# Editing an antibody against a Polynucleobacter copper-binding protein

Our target is a copper-binding protein from Polynucleobacter.

Target sequence: MKKFVFGILFLITSLSWAAPDWTKAQIVKVEPERHRIVLKHERIQSIDMDAMTMLFDTAPKLNLKGYKAGDQVRFQVKISDGALEVVALEKAP

Starting antibody Fv, numbered sequentially along each chain: VH: QVQLQESGPGLVAPSQSLSITCTVSGFSLTSYNVNWVRQPPGKGLEWLGMIYYSGYIDYNSALKSRLSISKDNSKSQVFLKMNSLHTDDTARYYCARNEKRAKFYWGQGTTVTVSS VL: DIVLTQSPASLSASVGETVTITCRASGNVYNAFAWYQQKQGKSPQLLVYYTSFLADGVPSRFSGSGSGTQYSLKINSLQPDDFGSYYCQHYSDKYTFGGGTKLEIK

The two are predicted to dock like this:
């Protein structure tokens, strides 16, 4: 709670001109029909979130087909209405 | 304001079918998922299934052979049908809108009694 | 489907005590875990989501923890208003509730 609330609201609002940060992760599970993904992610700098394995909602327009468990990826999150949502996802070497 | 209201038959005989309608207002069924949950008298919550904004449907596997969930987006209605009723299906039935943070907006629920 | 085994089924405690309710999942739920409170005659209310995040308006004396297949809800300094039933839930794929815990304040 404390880290999530503290980092998300103020860090996001103070990054007025910087390019969005990408975070590295490994896909643990993809649920394409549910628009959800489980990521074992590194620290998310922009919201001060520690590395962990977590289920994320994904934006409806994001196409999860072509991704599978074990894939190395990078992703971006958005805070909308107090919730985290994956808005960008790319394969990474 | 978000509202969900269940409408069901009240009393149903064993071996017959149950049909419940969830009428929603304050949001679009093309943007939000809707769950069905039941609670037998004095017992715990049992998740029955969810219809997603996209039309994808998850069912509780133990009940899947007897359940059908559907919706009509233009009428703002979600439907639950359960076949082959037995007395253990007596419960209060809820529809609930899913939120991103696992928060549900619950209907009042409708009681269905299965009795011969 | 993943099964949640919640314990204890019932619990009596005094105002001011600390209690812990536990829930074990039959498979990894990846911290997609929630806790609900239900007062008699009312719909369930969310307390905790994502394992440890408090829902809006929930007092800080509630806390959630866990990972993998083991999850807990802790209530510090019980108040009279905490009486009721508590349910764990996972949402890692489908949504499944635990069997519930009735908390009675002595």
């Amino acid at each position: 709670m404390k880290k999530f609330v503290f980092g998300i609201l103020f860090l996001i609002t103070s990054l007025s001109w910087a390019a969005p940060d990408w975070t590295k992760a490994q896909i643990v599970k993809v649920e394409p029909e549910r628009h959800r993904i489980v990521l074992k992610h590194e620290r998310i700098q922009s919201i001060d979130m520690d590395a962990m394995t977590m289920l994320f909602d994904t934006a409806p327009k994001l196409n999860l087909k072509g991704y599978k468990a074990g894939d190395q990826v990078r992703f971006q999150v958005k805070i909308s209405d107090g919730a985290l949502e994956v808005v960008a996802l790319e394969k990474a070497p | 304001q978000v509202q969900l209201q269940e409408s069901g038959p009240g009393l149903v005989a064993p071996s017959q079918s149950l049909s419940i309608t969830c009428t929603v207002s304050g949001f679009s069924l093309t943007s939000y998922n809707v769950n069905w949950v039941r609670q037998p008298p004095g017992k715990g919550l049992e998740w029955l299934g969810m219809i997603y904004y996209s039309g994808y449907i998850d069912y509780n596997s133990a009940l899947k052979s007897r359940l059908s969930i559907s919706k009509d987006n233009s009428k703002s209605q979600v439907f639950l049908k359960m076949n082959s009723l037995h007395t253990d299906d007596t419960a209060r039935y809820y529809c609930a809108r899913n939120e991103k943070r696992a928060k549900f907006y619950w209907g009042q629920g409708t009681t269905v009694t299965v009795s011969s | 489907d993943i099964v949640l085994t919640q314990s204890p089924a019932s619990l009596s405690a005094s105002v001011g005590e600390t209690v812990t309710i536990t829930c074990r999942a039959s498979g990894n739920v990846y911290n997609a875990f929630a806790w609900y409170q239900q007062k008699q005659g009312k719909s369930p209310q969310l307390l905790v989501y994502y394992t440890s995040f408090l829902a809006d308006g929930v007092p800080s004396r509630f806390s959630g923890s866990g990972s993998g297949t083991q999850y807990s809800l802790k209530i510090n300094s019980l108040q009279p208003d905490d009486f009721g039933s508590y349910y764990c839930q996972h949402y890692s794929d489908k949504y499944t509730f635990g069997g519930g815990t009735k908390l009675e304040i002595k």

Every structure and outcome here is a computed prediction about the interface, not a measurement.

## Round 1: VL Phe53Val/Asp93Pro

VL Phe53 has no steady partner. VL Asp93 makes a salt bridge to the target's Lys29 and backbone hydrogen bonds to Arg34 and Arg36. This pair is worth a look, because it doesn't move predicted binding. Val53 stays idle, while Pro93 keeps the Arg36 bond and leans on Arg34, perhaps offsetting the lost bridge. We keep the starting design as the current lead.

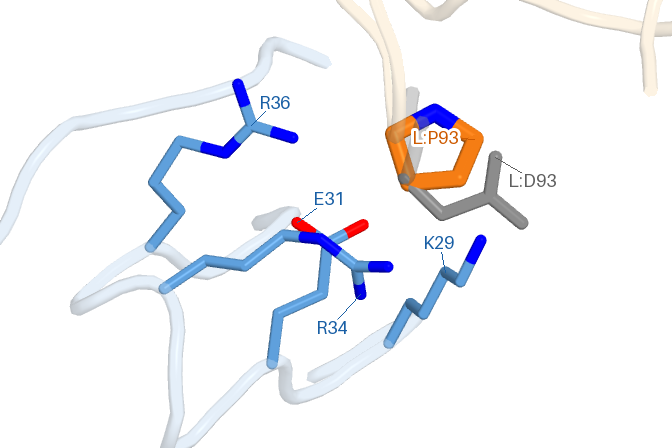
VL Asp93Pro near the target's Lys29, Arg34 and Arg36, with the old side chain gray, the new one orange and target residues blue. The close-ups each come from a single predicted structure, whose polar contacts are dashed; the text counts only contacts that most of the models share.

## Round 2: VH Tyr53His, VL Tyr30Thr

VH Tyr53 rests against the target's His35 and Pro60, and VL Tyr30 against its Val28 and Val38. Predicted binding after these edits is far worse than the current lead's. His53 loses Pro60, and Thr30 only grazes the target's Thr53 to Leu55. Both smaller side chains probably leave surface uncovered.

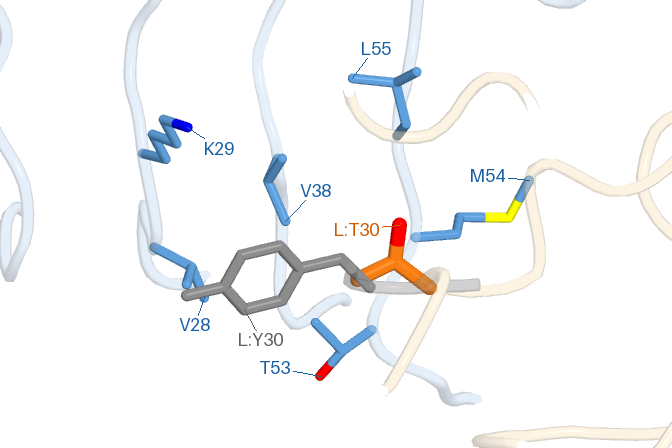
VL Tyr30Thr beside the target's Val28, Val38 and Thr53 to Leu55.

## Round 3: VL Phe53Asn/Asp93Arg

We return to the idle VL Phe53 and to VL Asp93, which pairs with the target's Lys29. Honestly, this mutant looks like a big step backward in the prediction. Asn53 finds no partner. Arg93 reaches the target's Glu31 but brings positive charge close to Lys29 and Arg34, so repulsion is a likely cause.

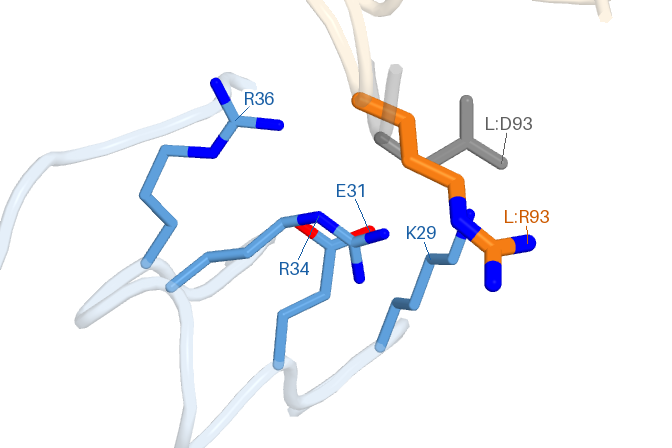
VL Asp93Arg among the target's Lys29, Glu31, Arg34 and Arg36.

## Round 4: VL Tyr30Met/Leu54Val

VL Tyr30 covers the target's Val28 and Val38, while VL Leu54 makes no steady contact. Following these edits, the modelled complex shows impaired binding. Val54 remains uninvolved, Met30 holds only Val38, and the bridge to the target's Lys29 disappears. A flexible chain may cover this patch less well than a flat ring.

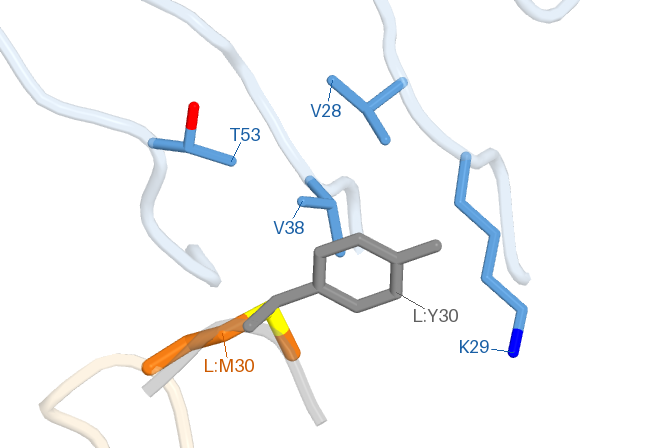
VL Tyr30Met near the target's Val28 and Val38.

## Round 5: VH Tyr53Met, VL Ser92Trp

VH Tyr53 lies against the target's His35 and Pro60, and VL Ser92 just brushes Lys29, Glu31, Arg36 and Leu55. The predicted binding call is a loss. Met53 keeps both partners, and Trp92 gains the target's Val38, Leu55 and a backbone bond to Arg36. But VL Tyr30 loses both valines, suggesting that the bulky tryptophan displaces a useful neighbor.

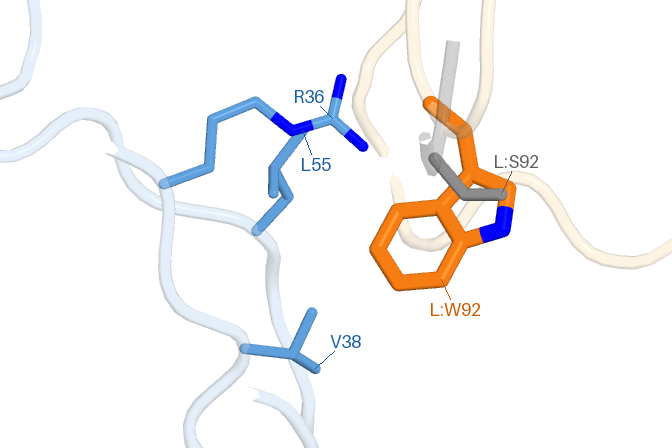
VL Ser92Trp with the target's Arg36, Val38 and Leu55.

## Round 6: VH Arg101Ser, VL Asp56Gly

VH Arg101, in CDR-H3, skims the target's Gly82 and Ala83. VL Asp56, in CDR-L2, has no steady partner. This pair deserves a look, because it improves predicted binding.

Ser101 hydrogen-bonds to the target's Asp57, and the Gly56 backbone to its Asp81. VH Lys103 gains a salt bridge to Asp81 too, and VL Tyr30 bonds backbone to backbone with the target's Leu55. Shedding a long side chain, and a negative charge near Asp81, plausibly lets the antibody settle closer. We can't divide the credit, and both edits enter the current lead.

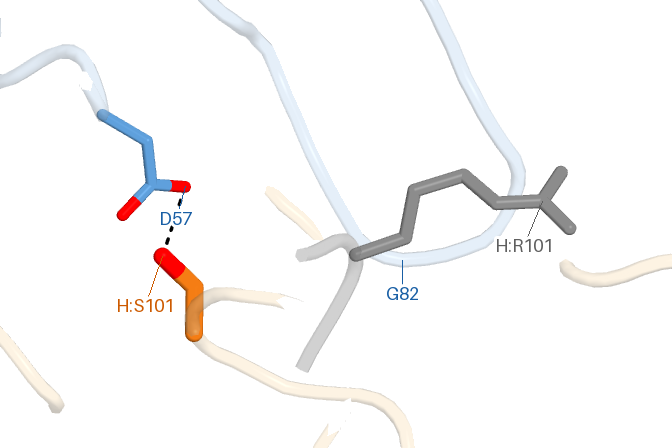
VH Arg101Ser near the target's Asp57 and Gly82, with the old binder laid onto the new pose.

## Round 7: VL Tyr30Trp/Ala32Met

VL Tyr30 now spans the target's Val38 and Thr53 to Leu55, and VL Ala32 touches Leu55. Modelled binding after these edits is worse than the current lead's. Both larger residues keep the same partners, and the backbone bond to the target's Arg36 shifts from VL Asp93 to Ser92. Crowding is possible, but the contacts don't explain the drop.

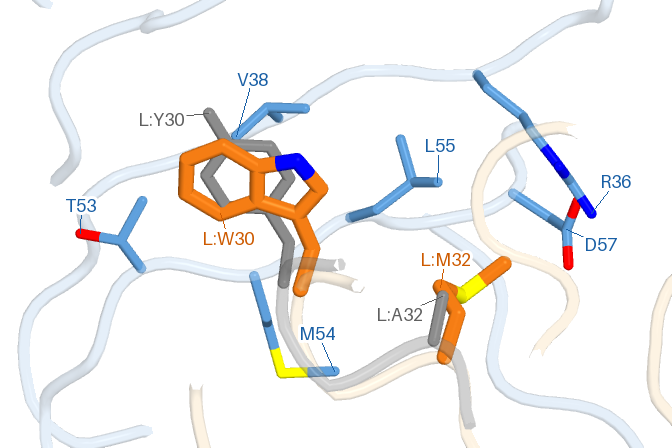
VL Tyr30Trp/Ala32Met with the target's Val38 and Thr53 to Leu55.

## Round 8: VH Asp58Gln, VL Phe53Val

VH Asp58 forms a salt bridge with the target's Arg34. VL Phe53, in the current lead, sits against the target's Met49 and Ile79. Honestly, the prediction looks like a step backward. Gln58 offers only a neutral hydrogen bond, Val53 loses both partners, and the bridge to the target's Asp81 goes. Notice that valine was tolerated in round 1, when the ring had no contacts to lose. It may cost more now, though the missing charge could matter too.

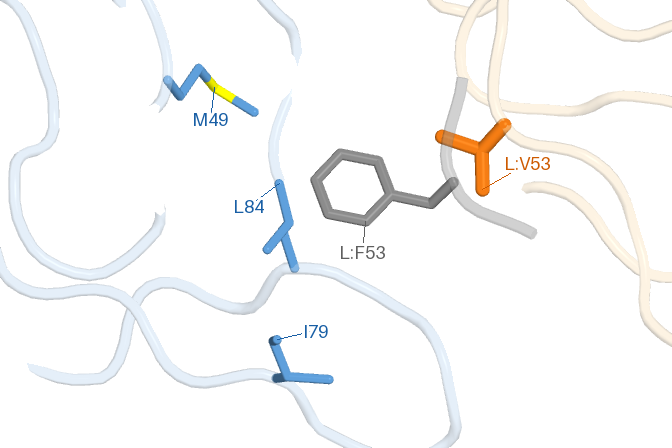
VL Phe53Val facing the target's Met49, Ile79 and Leu84.

## Round 9: VH Ala102Phe, VL Asp93Tyr

VH Ala102 lightly touches the target's Gly82, and the VL Asp93 backbone bonds to its Arg34 and Arg36. Following these edits, the complex shows weaker predicted binding. Phe102 reaches Ala83 and Tyr93 lies against Arg34, but those backbone bonds vanish. VL Tyr49 also loses the target's Ser80 to Gly82, so the added bulk may push that loop away.

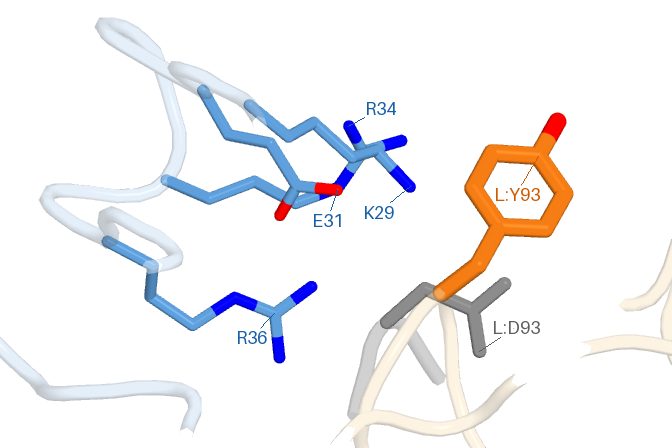
VL Asp93Tyr beside the target's Glu31, Arg34 and Arg36.

## Round 10: VL Phe53Tyr/Lys94Leu

VL Phe53 contacts the target's Met49 and Ile79, while VL Lys94 grazes its Arg36. The computed binding call is a gain. Tyr53 keeps both partners and adds Leu84. Leu94 hardly touches the target, but VL Asp93 gains a salt bridge to Arg34, despite lying near the target's Glu31. Broader hydrophobic coverage could help, as could removing a positive charge near arginines. We carry both edits forward.

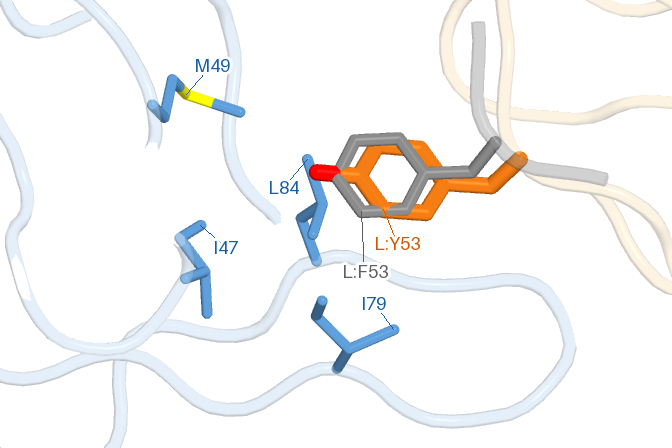
VL Phe53Tyr with the target's Ile47, Met49, Ile79 and Leu84.

## Round 11: VH Tyr56Leu/Lys100Leu

VH Tyr56 lies against the target's Glu33. VH Lys100 touches its Asp57 and Ala83 and forms a salt bridge with Glu85. This pair merits a look, because it impairs predicted binding. Leu56 still meets Glu33, while Leu100 keeps only Ala83. A greasy side chain may sit poorly between acidic residues, or the lost ring may be responsible.

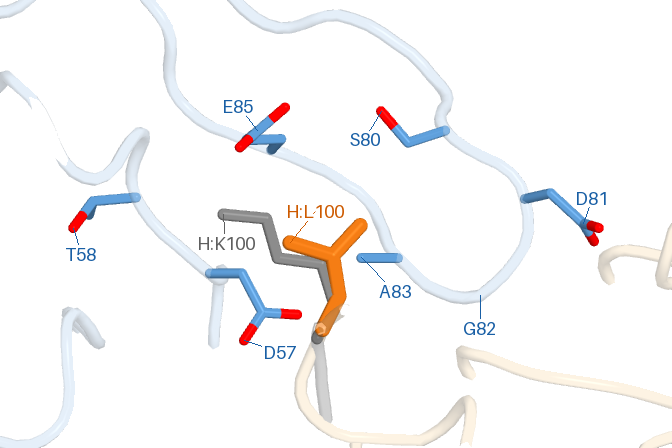
VH Lys100Leu near the target's Asp57, Ala83 and Glu85.

## Round 12: VH Lys100Gly, VL Val29Ile

Again we edit VH Lys100, partner of the target's Asp57, Ala83 and Glu85, this time with VL Val29, which has no steady contact. Predicted binding is better than the current lead's, so both edits stay.

Gly100 makes only glancing contact and Ile29 nothing steady, yet VH Ala102 settles onto the target's Gly82 and VL Asn31 onto its Met52. The benefit seems indirect, perhaps through loop shape. The Glu85 bridge is evidently dispensable here, so its loss alone is a poor explanation for round 11.

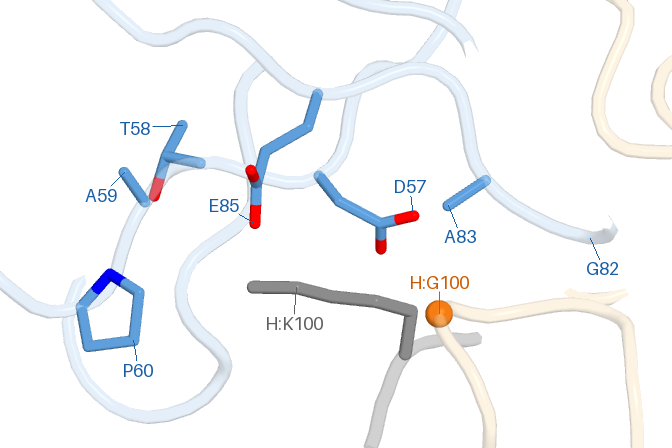
VH Lys100Gly near the target's Asp57, Gly82, Ala83 and Glu85.

## Round 13: VL Tyr91Val/Asp93Gln

Both VL residues bond through their backbones to the target's Arg36, and Asp93 also pairs with its Arg34. Honestly, the modelled mutant looks like a major step backward. The backbone bonds survive, but the salt bridge goes and VH Ala102 loses the target's Gly82. Besides the missing charge, the Tyr91 ring may have been supporting neighboring loops.

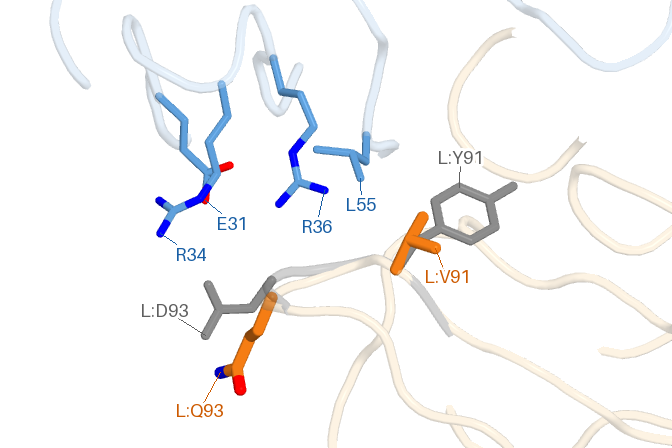
VL Tyr91Val/Asp93Gln with the target's Glu31, Arg34, Arg36 and Leu55.

## Round 14: VL Tyr30Trp/Ser92Pro

VL Tyr30 covers the target's Val38, Thr53 and Met54 and bonds to the Leu55 backbone. VL Ser92 skims its Glu31, Arg36 and Leu55. Following these edits, predicted binding is severely impaired. Trp30 keeps the same partners and Pro92 bonds to Arg36, but the VL Asp93 bridge and the contacts with the target's Met52 and Gly82 drop away. Proline may distort CDR-L3, although tryptophan also featured in the round 7 loss.

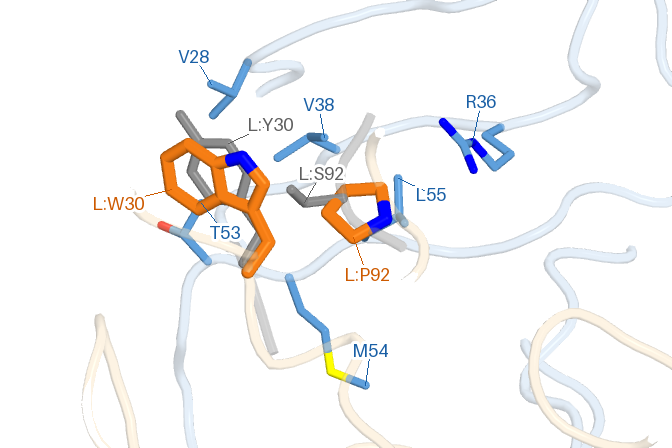
VL Tyr30Trp/Ser92Pro near the target's Arg36, Val38 and Thr53 to Leu55.

## Round 15: VH Ser54Ile, VL Asp93Gly

VH Ser54 brushes the target's Glu33, and VL Asp93 engages its Arg34 and Arg36. The predicted binding call is a loss. Ile54 presses against Glu33, while Gly93 keeps the Arg36 bond without the salt bridge. Since proline was tolerated here earlier, charge may not be everything, and glycine might also loosen the loop.

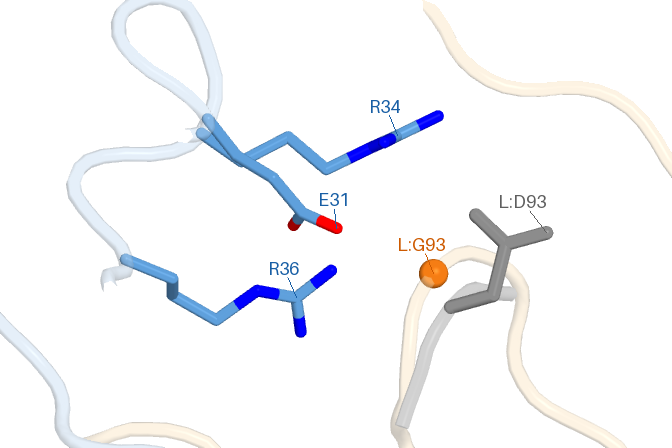
VL Asp93Gly beside the target's Glu31, Arg34 and Arg36.

## Round 16: VL Ala32Gly/Tyr53Gly

VL Ala32 touches the target's Leu55, and VL Tyr53 covers its Met49, Ile79 and Leu84. This pair is worth a look, because it greatly weakens predicted binding. Gly32 scarcely reaches Leu55, Gly53 has no steady contact, and the Met52 and Gly82 contacts go as well. Stripping away hydrophobic packing is the likely cause.

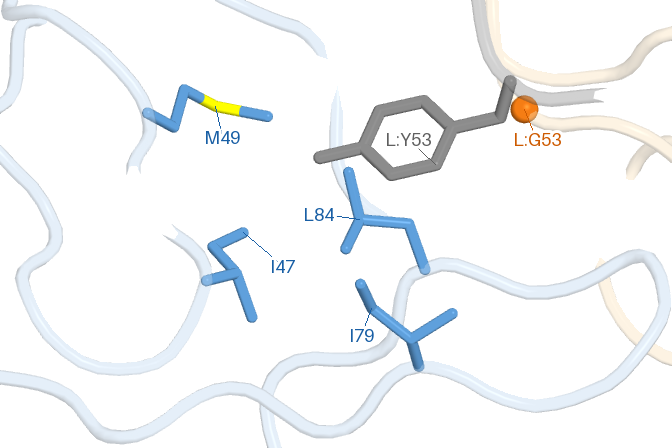
VL Tyr53Gly opposite the target's Met49, Ile79 and Leu84.

## What this target wants

Our best design comes from round 12 and is predicted to bind far better than the start, with a confidently modelled interface. It carries VH Lys100Gly/Arg101Ser and VL Val29Ile/Phe53Tyr/Asp56Gly/Lys94Leu.

Final sequence: VH: QVQLQESGPGLVAPSQSLSITCTVSGFSLTSYNVNWVRQPPGKGLEWLGMIYYSGYIDYNSALKSRLSISKDNSKSQVFLKMNSLHTDDTARYYCARNEGSAKFYWGQGTTVTVSS VL: DIVLTQSPASLSASVGETVTITCRASGNIYNAFAWYQQKQGKSPQLLVYYTSYLAGGVPSRFSGSGSGTQYSLKINSLQPDDFGSYYCQHYSDLYTFGGGTKLEIK

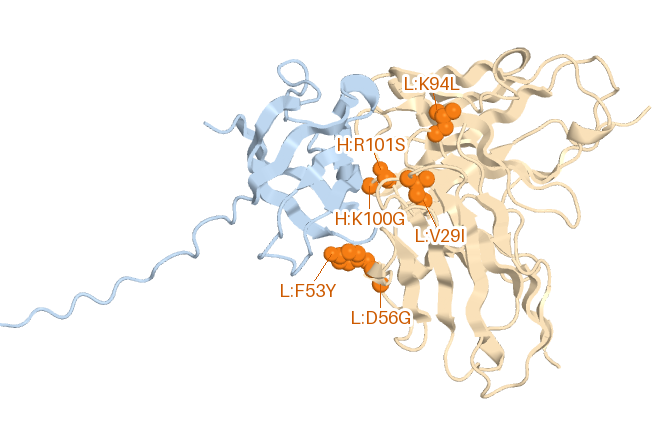
The final complex, with the target pale blue, the binder pale orange and side chains that differ from the start as orange spheres.

Edits always came in pairs, so preferences at single positions are inferences. The predictions favor tyrosines on the target's hydrophobic patches: VL Tyr30 over Val38, Thr53 and Met54, VL Tyr53 over Met49, Ile79 and Leu84, and VH Tyr53 against His35 and Pro60.

Around the target's Arg34, they favor the acids VH Asp58 and VL Asp93, with the VL Tyr91 and Asp93 backbones holding its Arg36. Near the target's Asp57 and its Asp81 loop, they favor small residues, VH Gly100, Ser101 and Ala102 plus VL Gly56, while VH Lys103 pairs with Asp81 and VL Tyr49 lies along the loop.

They argue against positive charge at VL 93, tryptophan or proline at VL 92, extra bulk at VL 30, VL 32 or VH 102, and trimming the aromatic rings that already cover the target.